Designing a minibinder for ribosomal silencing factor RsfS

The target is the bacterial ribosomal silencing factor RsfS: MEEQLKKIGKRQKPVLPESLQDSKVLALEIVKVAWDRNAYQTKIYDVRKLIDYTDLFVVLSGRSERQVASIADSIQAEMKAAGAVPIGVEGRQSGTWILLDYGSVVVHIFTRDAREYYDLDRLWADAPLVKVQEPQWVLDFARDESYDF

The starting minibinder is: MSEEEEEEELEREIDQLLLKLIKQFRKKGGDGGSPNMRYAYKLLIEHPEMSIKEKKELKKILKEELEQ

A model of the two together, with the target as the first chain:
Amino acid sequence: MEEQLKKIGKRQKPVLPESLQDSKVLALEIVKVAWDRNAYQTKIYDVRKLIDYTDLFVVLSGRSERQVASIADSIQAEMKAAGAVPIGVEGRQSGTWILLDYGSVVVHIFTRDAREYYDLDRLWADAPLVKVQEPQWVLDFARDESYDF
Amino acid sequence: MSEEEEEEELEREIDQLLLKLIKQFRKKGGDGGSPNMRYAYKLLIEHPEMSIKEKKELKKILKEELEQ
């Protein structure tokens, strides 16, 4: 375990089609799939000037563990249909926080409480944001007063 | 403190140690920081599933890493 913390320097390369080699294009396709599953609070952090293992963090919220899992499953299914396969998936069983690693894009999908607790938005607040326009139904869903599942 | 409460506190301690390490790895930068950061995120997500024995060992390792 200690050795793994210090020696993880080599990472598999993802399988991506030519149309998704641009990391911003890949991230935008991912968020479109996520929005269809009612993901909200979309942020895309451009971390290229801050770290070197990825280009972009996509950070998304779901209202429940079930919705977080559904968002992750839909992203994986739709991106696989497009020829993109992640090199890493963590947290799928619990659904509190799911990470999808597409190489140049790393996707973090949180429940609301987990997102507030881990606070990646504060940690990466100094990264430039990739401009996204959340659809009106996503904005309306985010204002829904019910958080219960 | 019950056994369940002790495990929950251990998990919170591991969370905070890993978050501190992520900040350190970011500040150090370069090839030594970024790959370790990716693994630290994996541990943040996965350590609740570890046995209590594995969590205690993880906590010890993380404390030693932060002491450097």

All structures and effects on binding described here come from computer prediction, and none is measured in a lab.

The first step makes the change Y41H in the binder, and predicted binding is about the same. In the second helix, the tyrosine lies against the target's W97, H108 and L120 and hydrogen bonds to W124. The smaller histidine keeps only the W97 contact, which suggests that the tyrosine's extra reach is dispensable. The starting design remains the template, the best design so far, on which each step builds.

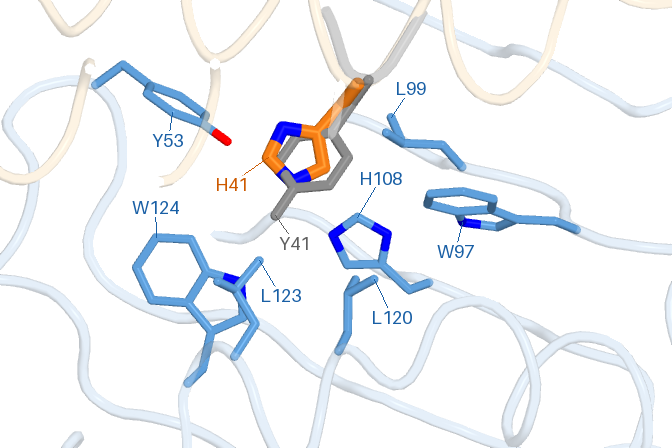
Y41H near the target's W97, H108, L120 and W124, with the old side chain in gray, the new one in orange and target residues in blue. Each close-up shows one of several predicted models, with close polar atoms joined by dashes; the text counts only contacts that most of the models share.

Next comes K23E/S34L, which makes predicted binding far weaker. Binder position 23, in the first helix, moves from the target's L123 to Y117, while position 34, in the second, leaves D52 and Y53 for L123. The whole binder shifts, and its R38 loses a salt bridge to the target's D101. Either the reversed charge or the bulkier leucine could be responsible, and both are dropped.

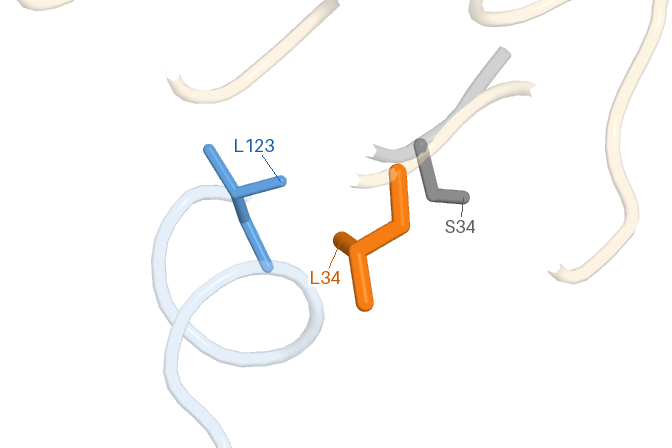
S34L beside the target's L123, with the two designs overlaid.

With P35N/L58T, predicted binding is essentially unchanged. The proline rests on the target's G9, whereas the asparagine only grazes G9, K10 and R11. In the third helix, the leucine's faint contact with the target's M1 disappears. The binder's R38 loses its salt bridge to E90 but gains a hydrogen bond to the G9 backbone, so losses and gains may cancel. The template stays.

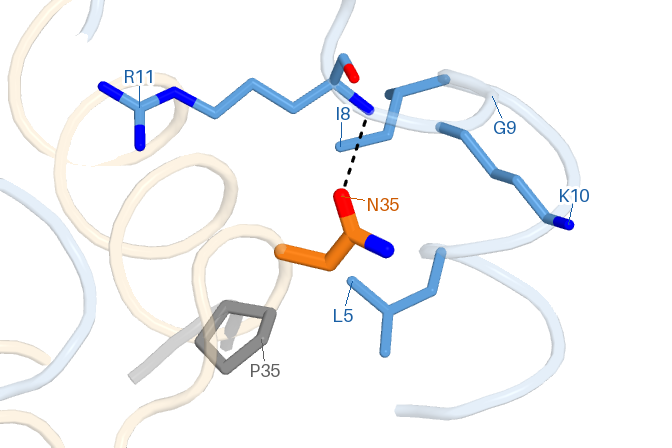
P35N near the target's G9, K10 and R11.

E65L also leaves predicted binding about level. This third-helix glutamate has no lasting contact with the target, while the leucine reaches its L5 and K6. Elsewhere, the binder's D15 and Y39 lose touch with the target's Y118 and I8, respectively. A new hydrophobic contact need not bring a net gain, and the change is not kept.

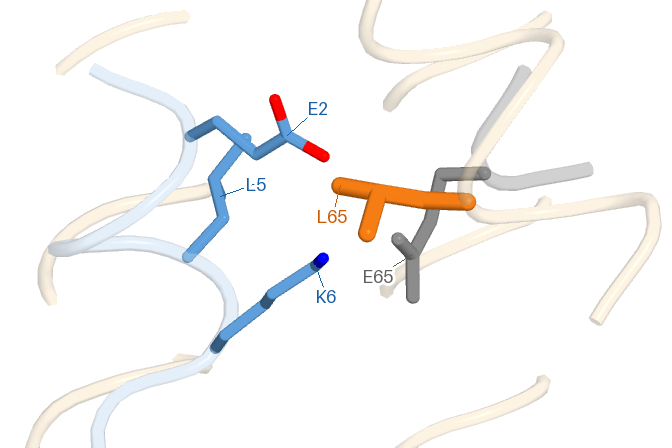
E65L near the target's E2, L5 and K6.

The next step, L58K/L62P, gives much weaker predicted binding. In the template, L58 just brushes the target's M1 and L62 makes no consistent contact. The variant cannot be placed reliably on the target. Proline lacks the backbone hydrogen that a helix relies on, so damage to the third helix is plausible, although the lysine may contribute too.

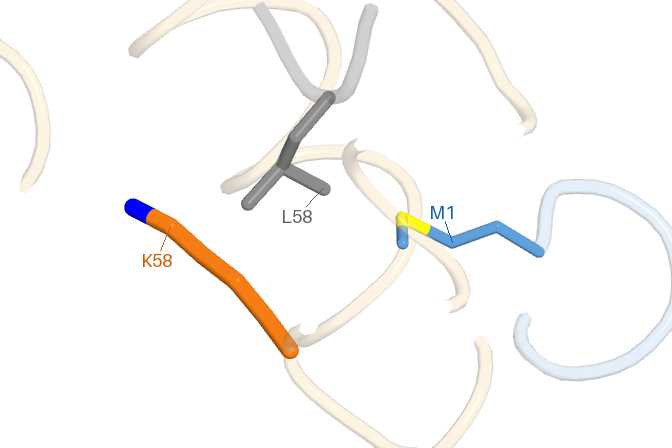
L58K near the target's M1, with the two designs overlaid.

Predicted binding falls sharply with L19T/Y39H. The binder's L19, in the first helix, has no regular target partner, but its Y39, in the second, hydrogen bonds to the target's Q4 and lies against Q4, L5 and I8. The variant has no dependable binding position. Histidine may cover this patch poorly, or threonine may unsettle the first helix. Neither change is retained.

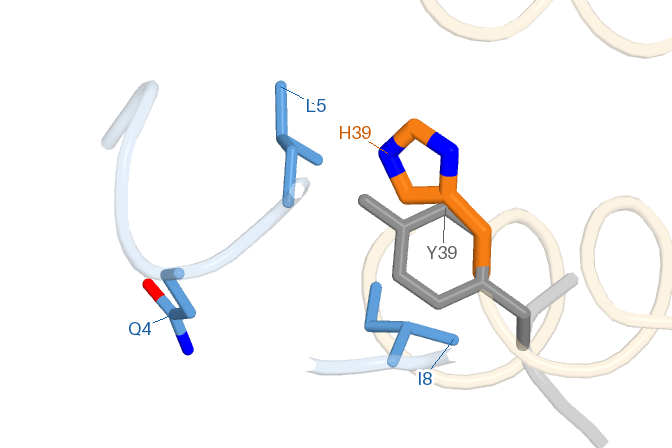
Y39H near the target's Q4, L5 and I8.

R26K/Y41H makes predicted binding stronger. In the first helix, lysine does everything the arginine does: it hydrogen bonds to the backbone of the target's L123, lies against W124 and forms a salt bridge with D126. The histidine again keeps only W97. Since Y41H alone makes little difference, the gain appears to need R26K, either by itself or together with the histidine, though the contacts do not show why. This pair becomes the template.

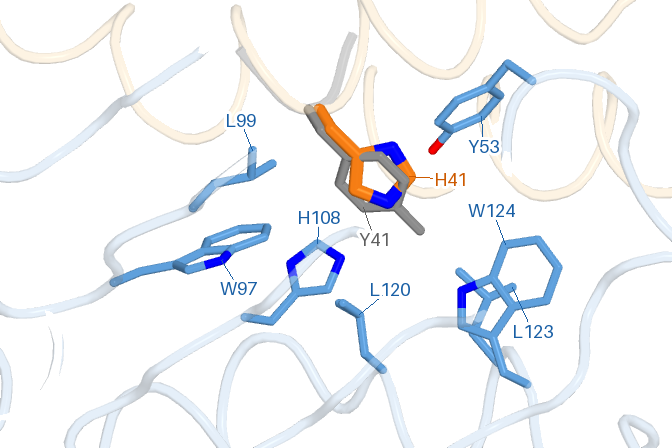
Y41H near the target's W97, H108, L120 and W124.

Against the new template, E49D has no clear effect on predicted binding. The change shortens an acidic side chain in the second helix, and neither version holds a contact with the target. The glutamate stays.

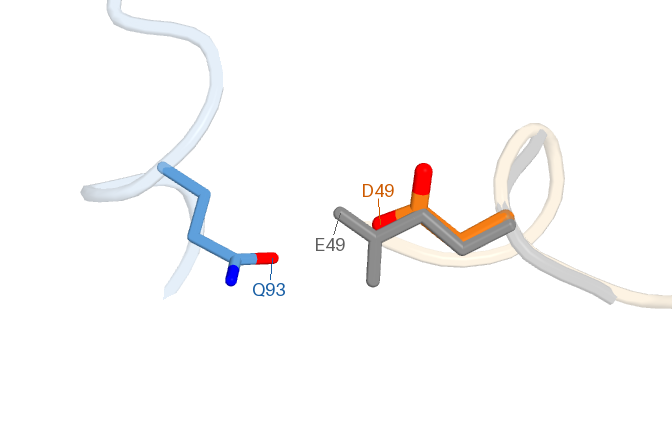
E49D near the target's Q93.

R12K/D15Q weakens predicted binding greatly. In the template's first helix, D15 rests against the target's Y117 and hydrogen bonds to it, with R12 at the fringe of the same tyrosine. The variant sits differently, with K12 skimming the target's Q93 and Q15 skimming E90 and G91. Both changes look conservative, but the pair may remove an anchor on Y117. It is discarded.

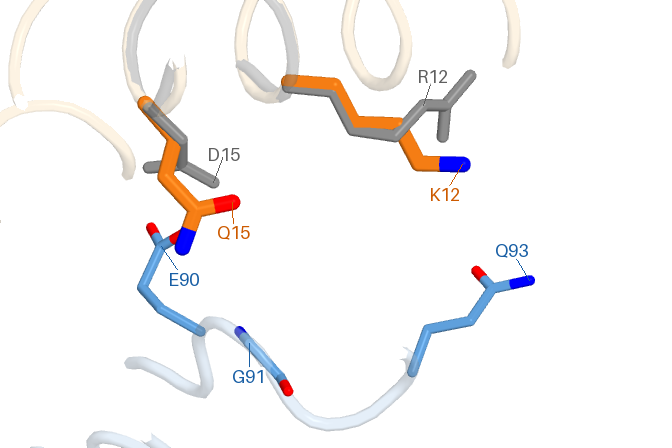
D15Q and R12K near the target's E90, G91 and Q93, with the two designs overlaid.

For L19A/Y39M, predicted binding is far weaker. In this template the binder's L19 lightly touches the target's Y118, and its Y39 lies on Q4 and L5. No reliable arrangement emerges for the variant. Methionine lacks the tyrosine's flat ring and alanine removes most of the leucine's bulk, but the same two positions change together again, so their effects cannot be separated.

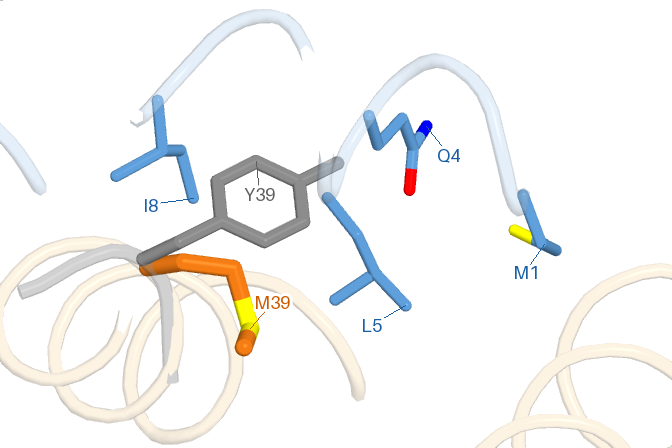
Y39M near the target's M1, Q4, L5 and I8.

L19F/K23L likewise brings a large drop in predicted binding. The phenylalanine presses against the target's W97 and Y118, and binder position 23 trades L123 for Y117. These contacts suit hydrophobic side chains, but they belong to a different placement of the binder. The added greasy surface may draw the first helix away from a better fit. The template stands.

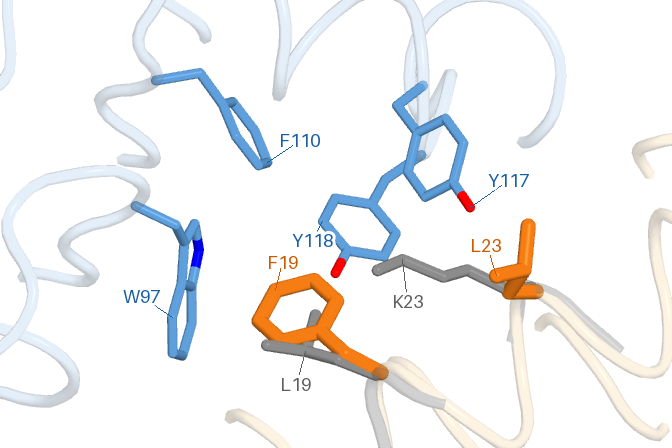
L19F and K23L near the target's W97, F110, Y117 and Y118, with the two designs overlaid.

With M37I, predicted binding is stronger. This second-helix position lies against the target's Y53 and W124 both before and after. Around it, the binder gains contacts from I22 to the target's L123, from S34 to I51 and from H41 to H108. Isoleucine is branched and less flexible than methionine, and it may seat the helix more snugly against the two aromatic rings. M37I joins the template.

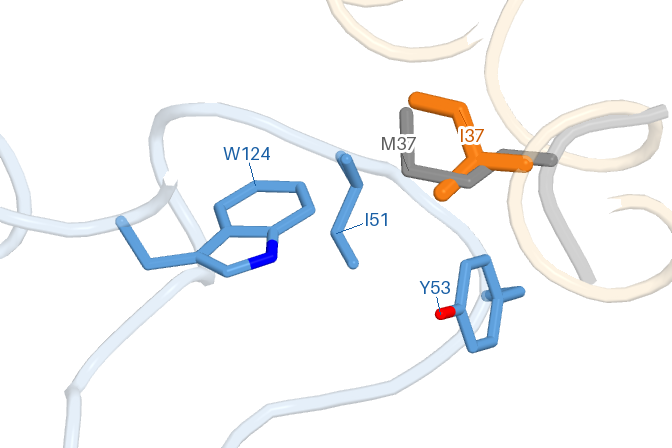
M37I near the target's I51, Y53 and W124.

I14V barely alters predicted binding. Neither side chain at this first-helix position engages the target, and the loss of one carbon seems to be tolerated. The isoleucine stays.

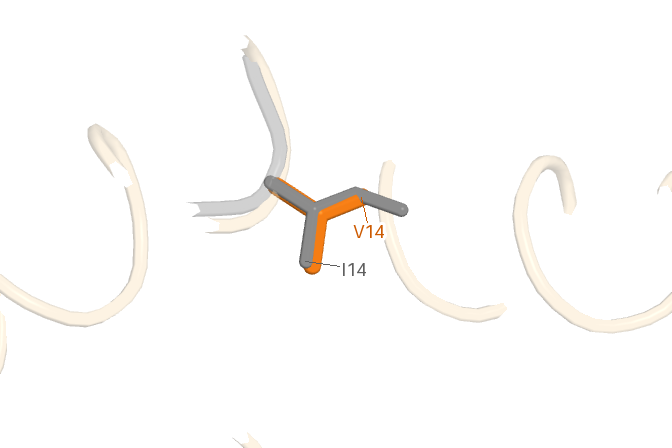
I14V, with no target residue near enough to be drawn.

E49D is tried again, and this time predicted binding is much weaker. The binder shifts, although position 49 still has no stable contact with the target, so the contacts offer no explanation. The template differs from the earlier attempt only by M37I. The effect may depend on that background, or the prediction may be sensitive to small differences. The change is dropped.

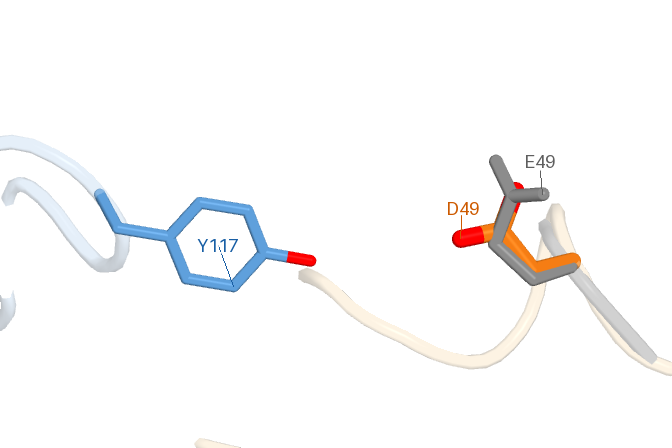
E49D near the target's Y117, with the two designs overlaid.

R38A gives weaker predicted binding. From the second helix, the arginine lies along the target's Y53, L99 and D101 and forms salt bridges with E90 and D101. Alanine retains only Y53, and the binder's E46 now sits close to the like-charged E90. A long, positive side chain appears to be worth having at this acidic patch, even with the target's positive R11 nearby. The arginine is kept.

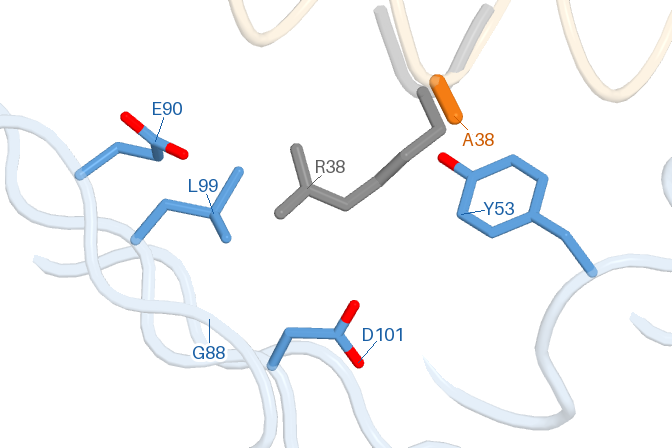
R38A near the target's Y53, E90, L99 and D101.

Predicted binding drops steeply for K26V/Y39S, and the variant finds no convincing position on the target. Valine cannot reproduce the lysine's salt bridge to the target's D126 or its side-chain hydrogen bond to the L123 backbone. Serine is probably too short to cover the target's Q4, L5 and I8 as the tyrosine does. Either loss might suffice, and the template keeps both residues.

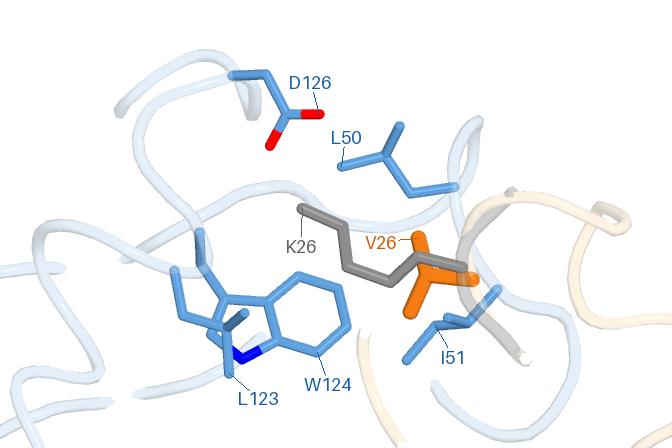
K26V near the target's L123, W124 and D126, with the two designs overlaid.

After L43I, predicted binding is much as before. The second-helix leucine touches the target's M1 and the isoleucine does not, while the binder's H41 also loses contact with W124. These contacts seem to add little, and the template is unchanged.

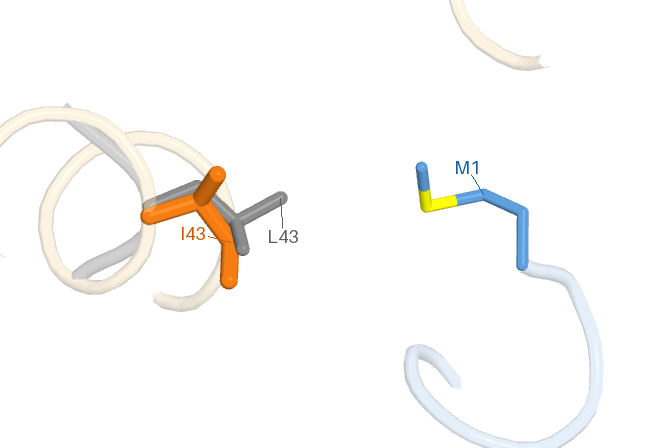
L43I beside the target's M1.

S34L/E49D leaves predicted binding far weaker, with no trustworthy placement of the binder. The template's S34 nestles against the target's I51 and D52 and hydrogen bonds to the D52 backbone, which a leucine side chain cannot do. However, E49D alone already causes a large drop on this template, so this step says little about the leucine.

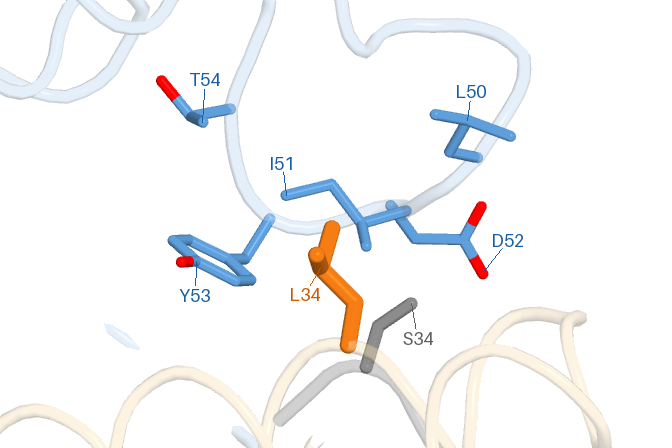
S34L near the target's I51, D52 and Y53, with the two designs overlaid.

With S34L/E46K, predicted binding is again much weaker. The lysine, in the second helix, lies against the target's E90, which the glutamate only grazes, and the opposite charges look well matched. Yet the binder shifts: L34 ends up on the target's K6, R38 loses its salt bridge to E90, and Y39 leaves Q4. The leucine may be too bulky for the serine's site, or the lysine may compete with R38 for E90. Neither is kept.

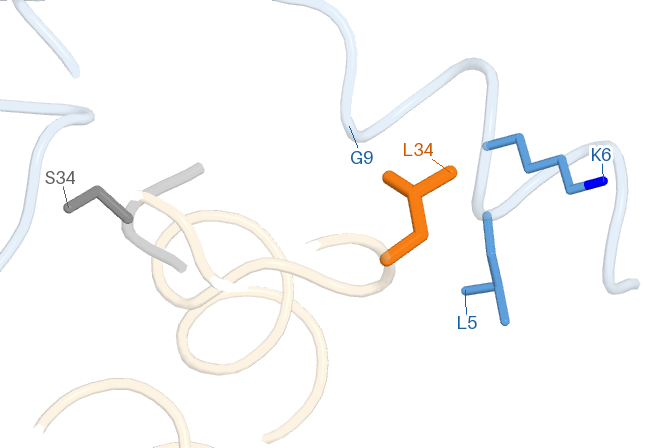
S34L near the target's L5, K6 and G9, with the two designs overlaid.

The best design overall carries R26K/M37I/Y41H. It has stronger predicted binding than the start and a confidently modelled interface. Its sequence is: MSEEEEEEELEREIDQLLLKLIKQFKKKGGDGGSPNIRYAHKLLIEHPEMSIKEKKELKKILKEELEQ

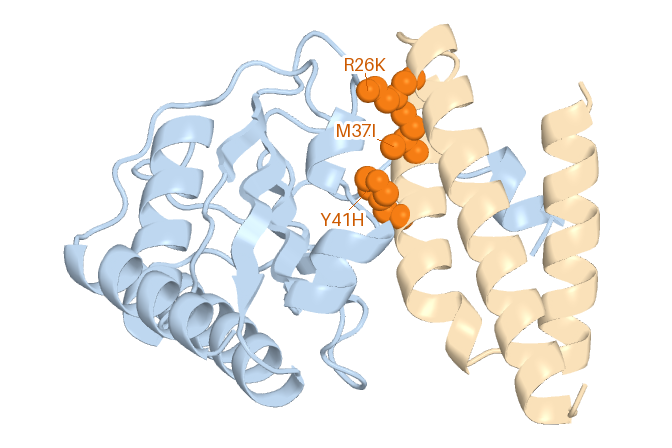
The final complex, with the target in pale blue, the binder in pale orange and the changed side chains as orange spheres.

On this target, the predictions favor an interface centered on the binder's second helix. Position 37 needs a hydrophobic side chain against the target's Y53 and W124, with isoleucine preferred to methionine. Position 38 calls for a long, positive one that reaches E90 and D101. Position 41 accepts histidine or tyrosine, and in the final design the histidine meets the target's F57, H108 and W124. The binder's L44 and I45 cover the hydrophobic surface around the target's W97, although neither is varied here.

Around this core, the predictions favor keeping the binder's D15 at the target's Y117, K23 at L123, a positive K26 at D126, a small, polar S34 at the D52 backbone, and an aromatic Y39 over Q4, L5 and I8. That advice is less certain, because these positions only ever change in pairs. The predictions argue against removing R38 and, more tentatively, against leucine at 34, replacing L19, or putting proline in the third helix. Even a residue away from the target, such as the binder's E49, needs checking again whenever the template changes.